The target is a transcriptional regulator from Bifidobacterium crudilactis.

Target sequence, possibly a single domain of the protein: MTSSEDYVTYVMDQARGPWALRQRKMFGDFMVYVNDRPILLLCDDQTFVKIVPQLDGLMKDAACAAPYAGAKKHYILDVDDAEHVRRVLSVLEPITPLPKARKRRT

Starting nanobody, numbered sequentially along the chain: QVQLVESGGGLVQAGDSLRVSCAGSGFDVDLATTGWFRQAPGKEREFVASIDIFVDIEYADSVRGRFTISRDNAESMMYLQMNSLKPEDTAVYYCAASLRIPSDPRAESYYSYWGQGTQVTVSS

Here is the predicted structure of the unmutated complex.
């Protein structure tokens, strides 16, 4: 119902690529997973990705902001440029760990 | 309401391994920043490890390579696997959570929710 749900649908459409996408709602925001890796934080109809050295070139002109008060700064991703989104995801997916470590039997 | 309850502490020998656990309720454990802190007798509480919603993990230098933080959202559990324990690791271990991504996960002031702690004692 809210603009956030329409925004999530739009972002996931722009983020299509050779990977599986899914999303989870969290306290009024959304996390979008790329091959089960948590990569896109959708907050207040903006899309945030973590600041990592591997993105220095691709995100050199990007704005940086905290998604909310007290939060770490992130890059703001231009989701209207689907080719840019795919390049950013191609960098982040292989370096982002899976959220659940496999439980050991010991 | 958010609650955290630690368990799994105990008395072990130097060189042993021990896993401490933290049961979380009132939130999804992998959609929060979670951390472990410890307080030895007569010392201030110090950062041990944290993991955030992007699965970014930090460790205190004194435990890096020996301790592993993890979570299991299906079981609502957070874990700290402690290997190669030393007498210096003797402390009360606290789990902590922030429902946001703190700018400094090492600073305890960013964590709004705390367990009551579990004692780990490592004898030589």
């Amino acid at each position: 119902m809210t603009s956030s749900e329409d925004y999530v649908t739009y972002v996931m459409d722009q983020a299509r690529g050779p990977w599986a996408l899914r999303q989870r709602k969290m306290f009024g925001d959304f996390m979008v997973y790329v091959n089960d890796r948590p990569i896109l934080l959708l907050c207040d109809d903006q899309t945030f990705v973590k600041i990592v050295p591997q993105l220095d070139g691709l995100m050199k002109d990007a704005a940086c902001a905290a998604p909310y008060a007290g939060a770490k700064k992130h890059y703001i991703l231009d989701v209207d440029d689907a080719e840019h989104v795919r390049r950013v995801l191609s960098v982040l997916e292989p370096i982002t760990p899976l959220p659940k470590a496999r439980k050991r039997r010991t | 309401q958010v609650q955290l309850v630690e368990s799994g502490g105990g008395l072990v020998q130097a060189g042993d391994s021990l896993r401490v656990s933290c049961a979380g309720s009132g939130f999804d454990v992998d959609l929060a920043t979670t951390g472990w802190f410890r307080q030895a007798p007569g010392k201030e509480r110090e950062f041990v490890a944290s993991i955030d919603i992007f699965v970014d993990i930090e460790y205190a230098d004194s435990v890096r390579g020996r301790f592993t933080i993890s979570r299991d959202n299906a079981e609502s559990m957070m874990y700290l696997q402690m290997n190669s324990l030393k007498p210096e690791d003797t402390a009360v271990y606290y789990c902590a959570a922030s429902l946001r991504i703190p700018s400094d996960p090492r600073a305890e002031s960013y964590y709004s929710y705390w367990g009551q702690g579990t004692q780990v004692t490592v004898s030589s």

All structures are predictions, and each outcome comes from comparing modelled interfaces rather than from measurement.

Step 1 makes the changes L31M, I101S, S103G and Y110F in the starting template, and the modelled interaction gets much weaker. In the template, CDR1 Leu31 rests against target Arg24 and Met26. In CDR3, Ile101 and Ser103 form backbone hydrogen bonds with target Tyr68, Lys72 and Gly70, while Tyr110 grazes that glycine. The variant cannot be placed reliably, but serine and glycine may leave the loop too flexible.

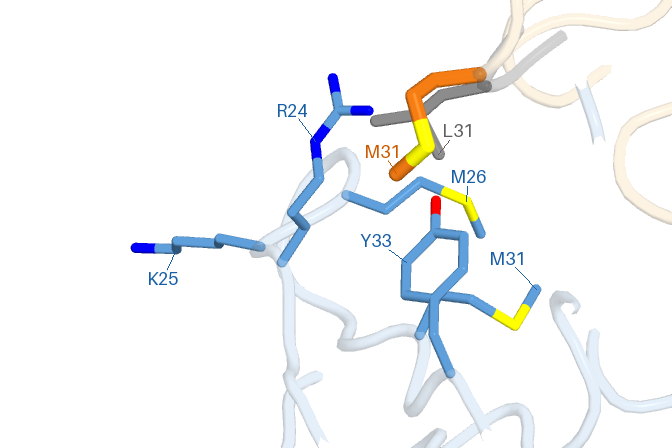
L31M beside target Arg24, Met26 and Tyr33, with the old side chain in gray, the new one in orange and target residues in blue. Only one of the repeated predictions is pictured each time, with dashes for its possible hydrogen bonds; the text counts only contacts that most of the models share.

Step 2 introduces I53P in CDR2, which leaves predicted affinity essentially unchanged. Ile53 lies against target Met26 and Met31, whereas proline only brushes target Met31 and Pro38. Close contact here appears dispensable, or a stiffer loop may offset its loss. The template keeps isoleucine.

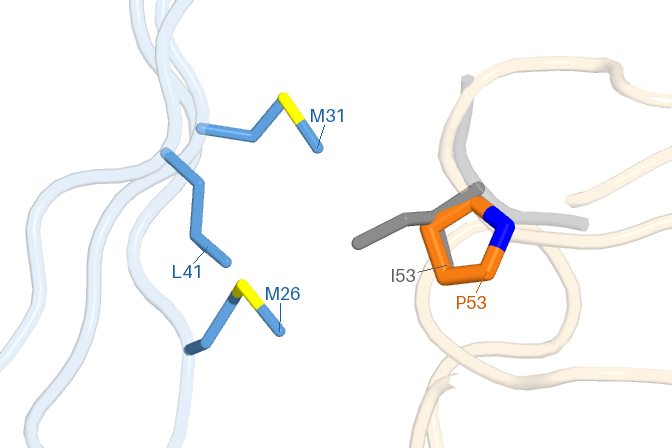
I53P with target Met26, Met31 and Leu41.

Step 3 combines L31E, I101G, P102D and S103Q, and is expected to reduce affinity. Besides replacing Leu31, it rewrites the CDR3 stretch that hydrogen-bonds to the target, including Pro102, which lightly touches target Gly70 and Lys72. The new contacts are uncertain. Adding glycine while removing proline could loosen the backbone, so the template is retained.

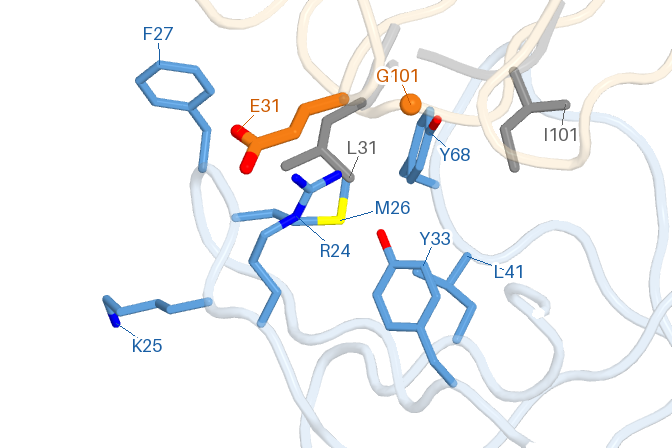
L31E and I101G with target Arg24, Met26, Phe27 and Tyr68.

In step 4, D52E, I53V, L99F and P102E greatly weaken the modelled interaction and are discarded. The template's Asp52 and Pro102 skim target Lys72, Ile53 meets the target methionines, and Leu99 leans on target Phe27. Although the first three changes are chemically conservative, no dependable binding geometry emerges, and the loss cannot be traced to one position.

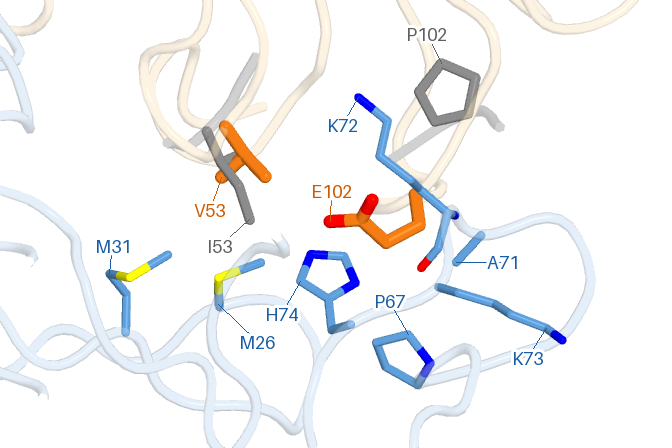
P102E and I53V, overlaid on the template's pose, with target Met26, Met31, Lys72 and His74.

Step 5 tests F54M, D56R, R100Y and I101Q, for which a large drop in affinity is predicted. In the template, Phe54 sits among target Met31, Ile39, Leu41 and His74, Asp56 forms a salt bridge with target Lys50, and Arg100 lies against target Tyr68. The variant's placement is unresolved. Reversing the charge beside a lysine is a plausible cost, though it is not isolated here.

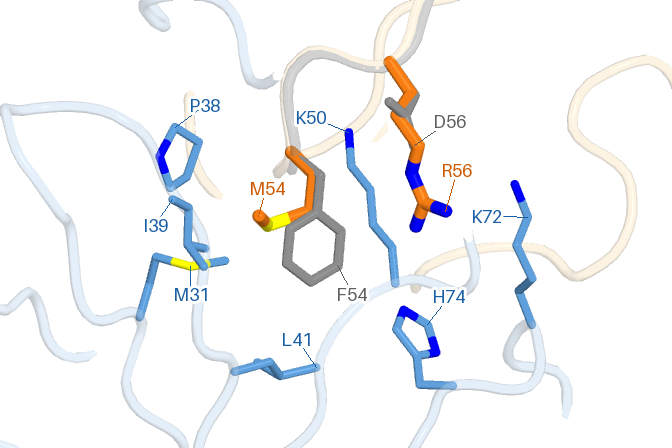
F54M and D56R, overlaid on the template's pose, with target Met31, Ile39, Leu41 and Lys50.

With F54N alone in step 6, the modelled interaction again gets much weaker. Asparagine replaces the ring that occupies the largely nonpolar patch around target Met31, Ile39 and Leu41, and the nanobody no longer docks convincingly. A small polar amide probably covers this surface poorly and is costly to bury. Phe54 stays.

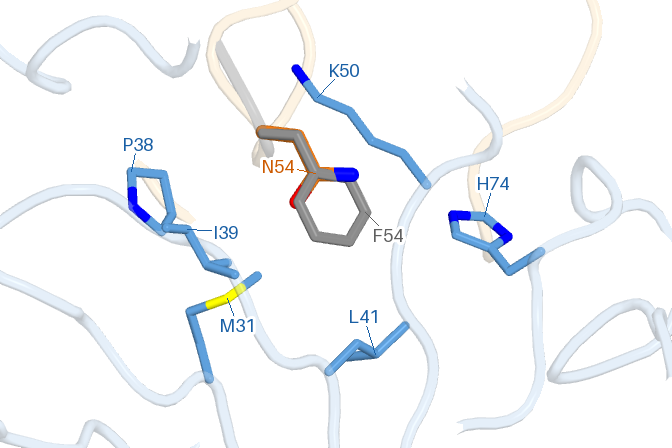
F54N, overlaid on the template's pose, with target Met31, Ile39, Leu41 and His74.

Step 7 brings together D30S, L31M, I101L and Y110I, and predicted affinity falls. Serine cannot reproduce the salt bridge from Asp30 to target Arg24, while the other changes keep hydrophobic side chains near target Met26, Tyr68 and Gly70. The lost charge may matter, but the complex is too uncertain to tell. The set is dropped.

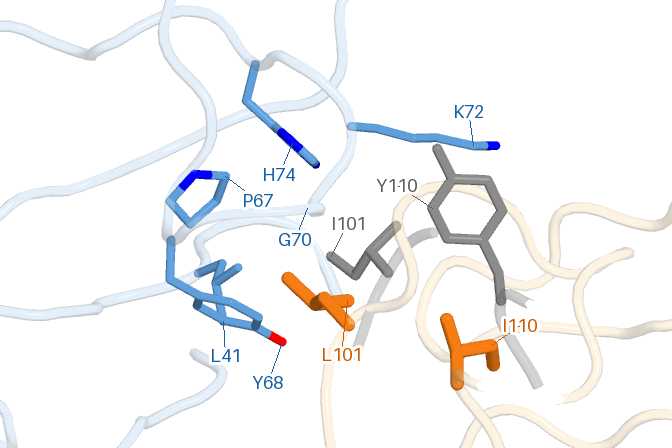
I101L and Y110I with target Tyr68, Gly70, Lys72 and His74.

The changes in step 8, D30E, L31R, L99F and S103Q, are expected to reduce affinity sharply. Position 30 stays acidic, but arginine replaces the leucine touching target Arg24, which could bring like charges together. Larger side chains also arrive beside target Phe27 and Gly70. Without a trustworthy arrangement, repulsion and crowding remain conjectures, and the template stands.

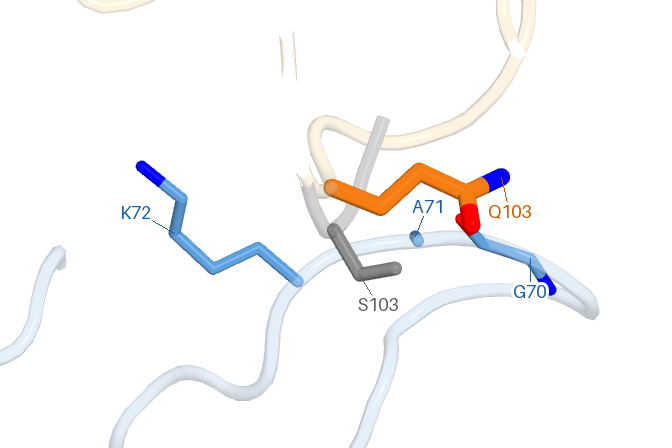
S103Q, overlaid on the template's pose, with target Gly70, Ala71 and Lys72.

Step 9 applies D30E, I53V, V55N and I101V, giving a weaker modelled interaction. In the template, CDR2 Val55 nestles against target Pro38, Pro97 and Pro99, whose rings offer little to a polar asparagine. The valines at binder positions 53 and 101 also trim nonpolar surface. Any of these could contribute, as the variant's contacts are undefined, and none is kept.

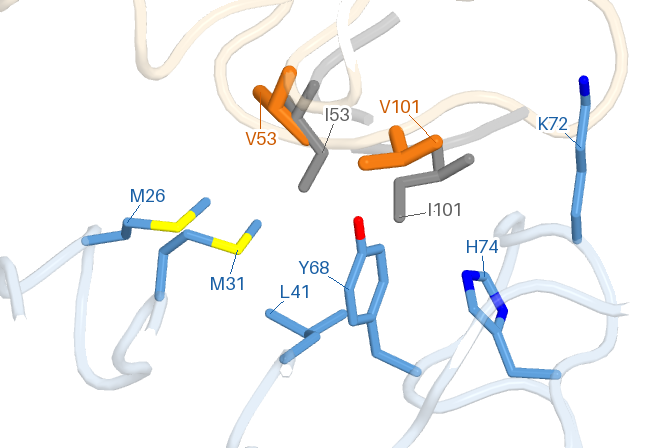
I101V and I53V with target Met26, Met31, Tyr68 and Lys72.

For step 10, the changes are D30A, V55W, L99Y and P102T, and predicted affinity declines steeply. Alanine removes the charge that pairs with target Arg24, tryptophan and tyrosine add bulk beside the target prolines and Phe27, and threonine relaxes the CDR3 backbone. The model finds no credible fit, leaving these effects inseparable and the template unaltered.

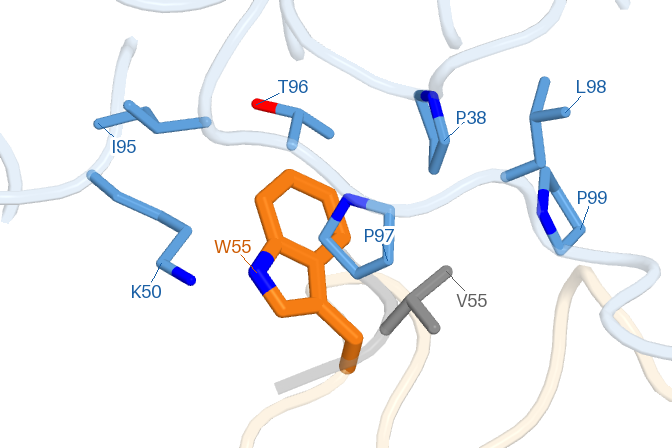
V55W with target Pro38, Pro97, Leu98 and Pro99.

Step 11 pairs I101L with S103A and is expected to enhance affinity. Leu101 keeps the backbone hydrogen bond to target Tyr68 and gains contact with target His74, although the backbone bond to target Lys72 is lost. Ala103 preserves the bond to target Gly70, which needs no serine hydroxyl. Leucine's different branching may improve its reach, but neither change is tested alone. Both enter the template, even though I101L was part of the unfavorable set in step 7.

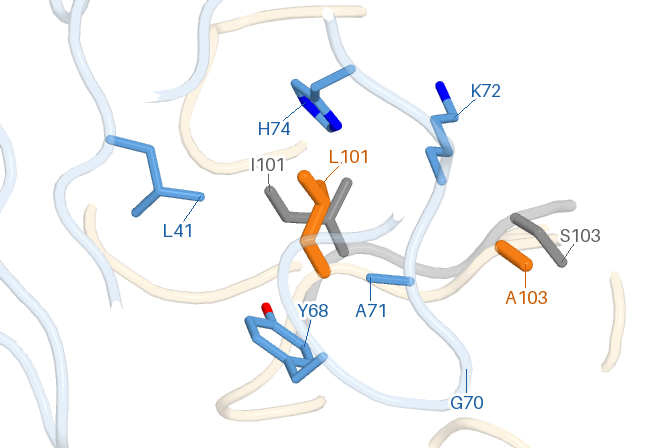
I101L and S103A with target Tyr68, Gly70, Lys72 and His74.

In step 12, R100G and P105Y make the modelled interaction much weaker than the new template's. Glycine removes the side chain lying against target Tyr68, while Pro105 has no consistent target contact to lose. The variant's position is uncertain, and lost contact or an altered CDR3 shape could be responsible. Neither change is kept.

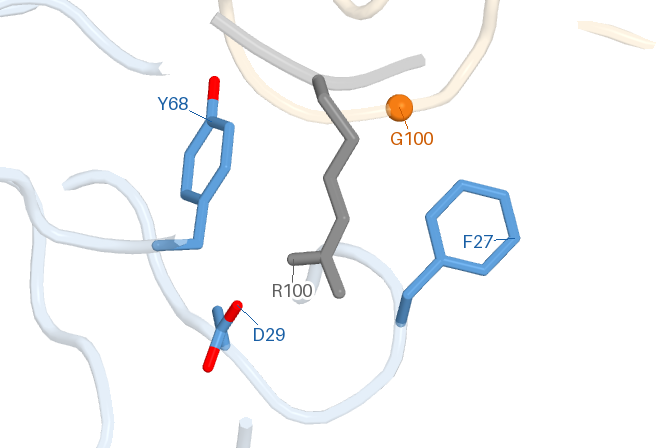
R100G with target Phe27, Asp29 and Tyr68.

Step 13 couples L31D with F54M, and a large loss of affinity is predicted. The template's Leu31 touches target Arg24 and Met26, and Phe54 contacts target Met31, Ile39, Leu41, Lys50 and His74. One site gains a charge and the other loses its ring, but no reliable complex shows why the pair suffers. The template is unchanged.

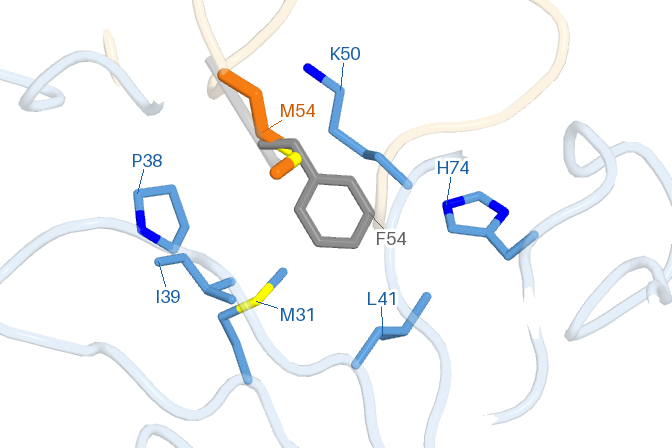
F54M with target Met31, Ile39, Leu41 and His74.

Step 14 takes L31D alone, and the modelled interaction gets stronger. Asp31 forms a salt bridge with target Arg24, which leucine could only touch, while maintaining contact with target Met26. In CDR3, Leu101 gains a backbone bond to target Lys72. Charge pairing probably explains the benefit, and L31D joins the template. The loss in step 13 therefore depended on including F54M.

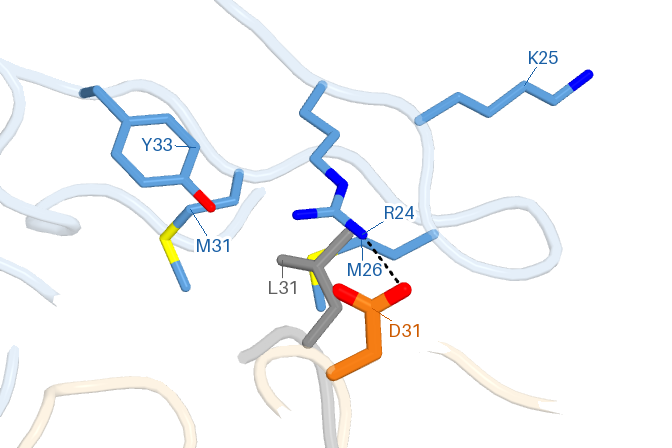
L31D with target Arg24, Met26 and Tyr33.

I53Y, in step 15, is expected to reduce affinity greatly. Ile53 now fits against target Met26, Met31 and Leu41, but with tyrosine the nanobody finds no well-defined position. Since the compact proline was tolerated earlier, a large ring with a hydroxyl may simply not fit. Ile53 remains.

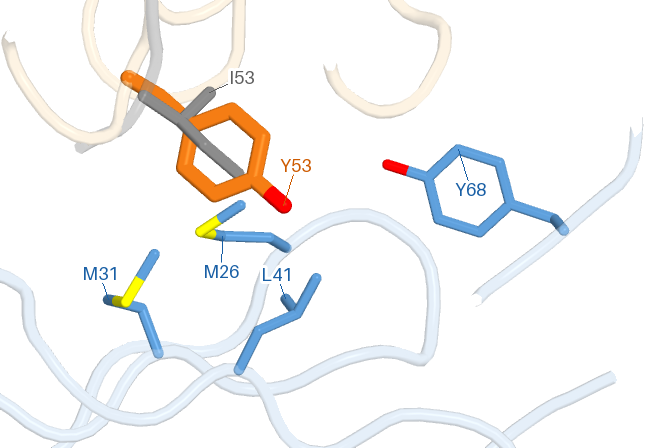
I53Y, overlaid on the template's pose, with target Met26, Met31 and Leu41.

Step 16 introduces F54M, V55M, S98A and P105S, which strengthen the modelled interaction and are all adopted. Met54 retains target Met31, Ile39 and Leu41, exchanging Pro38 and His74 for Leu40 and Val49. Met55 keeps the three target prolines and trades Leu98 for Thr96. Binder positions 98 and 105 make no persistent contact before or after. Elsewhere, Asp30 gains contact and a backbone hydrogen bond with target Arg24, and Asp31 shifts from target Met26 to Phe27. Ile53 loses target Leu41, and Asp56 loses its salt bridge with target Lys50. Flexible methionines may follow this nonpolar surface well, but the contrast with step 13 suggests that Met54 depends on the accompanying changes.

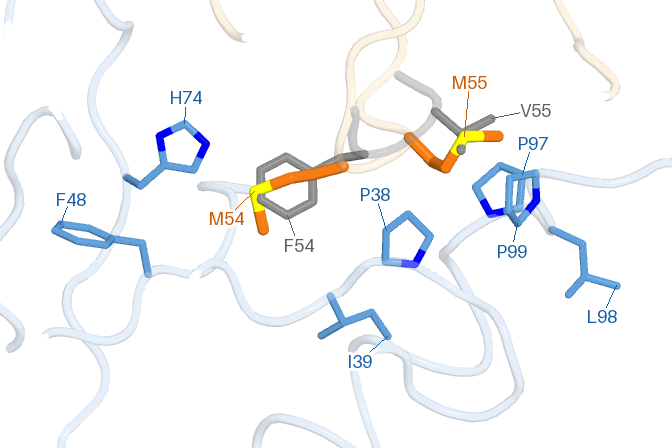
F54M and V55M with target Pro38, Ile39, Pro97 and Pro99.

The best design carries L31D, F54M, V55M, S98A, I101L, S103A and P105S. Its predicted interaction is much stronger than the starting nanobody's, with moderate confidence in the interface.

Final sequence: QVQLVESGGGLVQAGDSLRVSCAGSGFDVDDATTGWFRQAPGKEREFVASIDIMMDIEYADSVRGRFTISRDNAESMMYLQMNSLKPEDTAVYYCAAALRLPADSRAESYYSYWGQGTQVTVSS

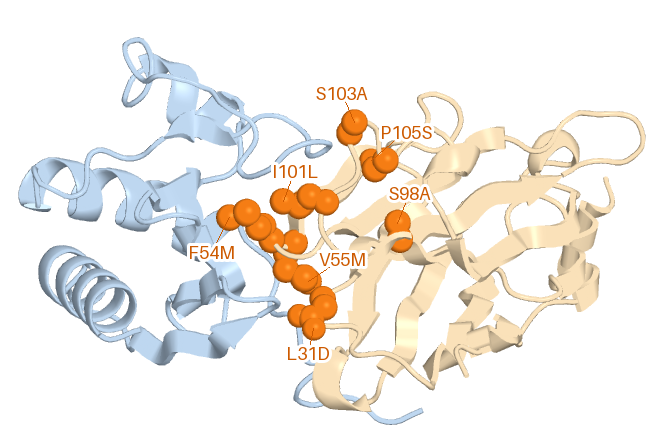
The final complex, with the target in pale blue, the binder in pale orange and side chains that differ from the start as orange spheres.

For this target, the predictions favor a hydrophobic CDR2 flanked by acidic residues. Position 53 suits a compact nonpolar side chain against target Met26 and Met31. Position 54 needs a sizeable nonpolar one at target Ile39 and Leu41, either phenylalanine or, in the final combination, methionine. Met55 covers the target prolines. Binder Asp31 pairs with target Arg24, and Asp52 and Asp56 pair with target Lys72.

In CDR3, the favored arrangement has Arg100 against target Phe27 and Tyr68, with a salt bridge to target Asp29, and Leu101 against target Tyr68 and His74. The backbone of binder residues 101 to 103 bonds to target Tyr68, Lys72 and Gly70. Framework residues 72 to 74 add contact with target Pro99 to Ala101.

The clearest things to avoid are tyrosine at binder position 53 and asparagine at 54. Glycine in the contacting part of CDR3, arginine near the target's basic residues and a neutral residue at binder position 30 also look unfavorable, although these appear only in combinations.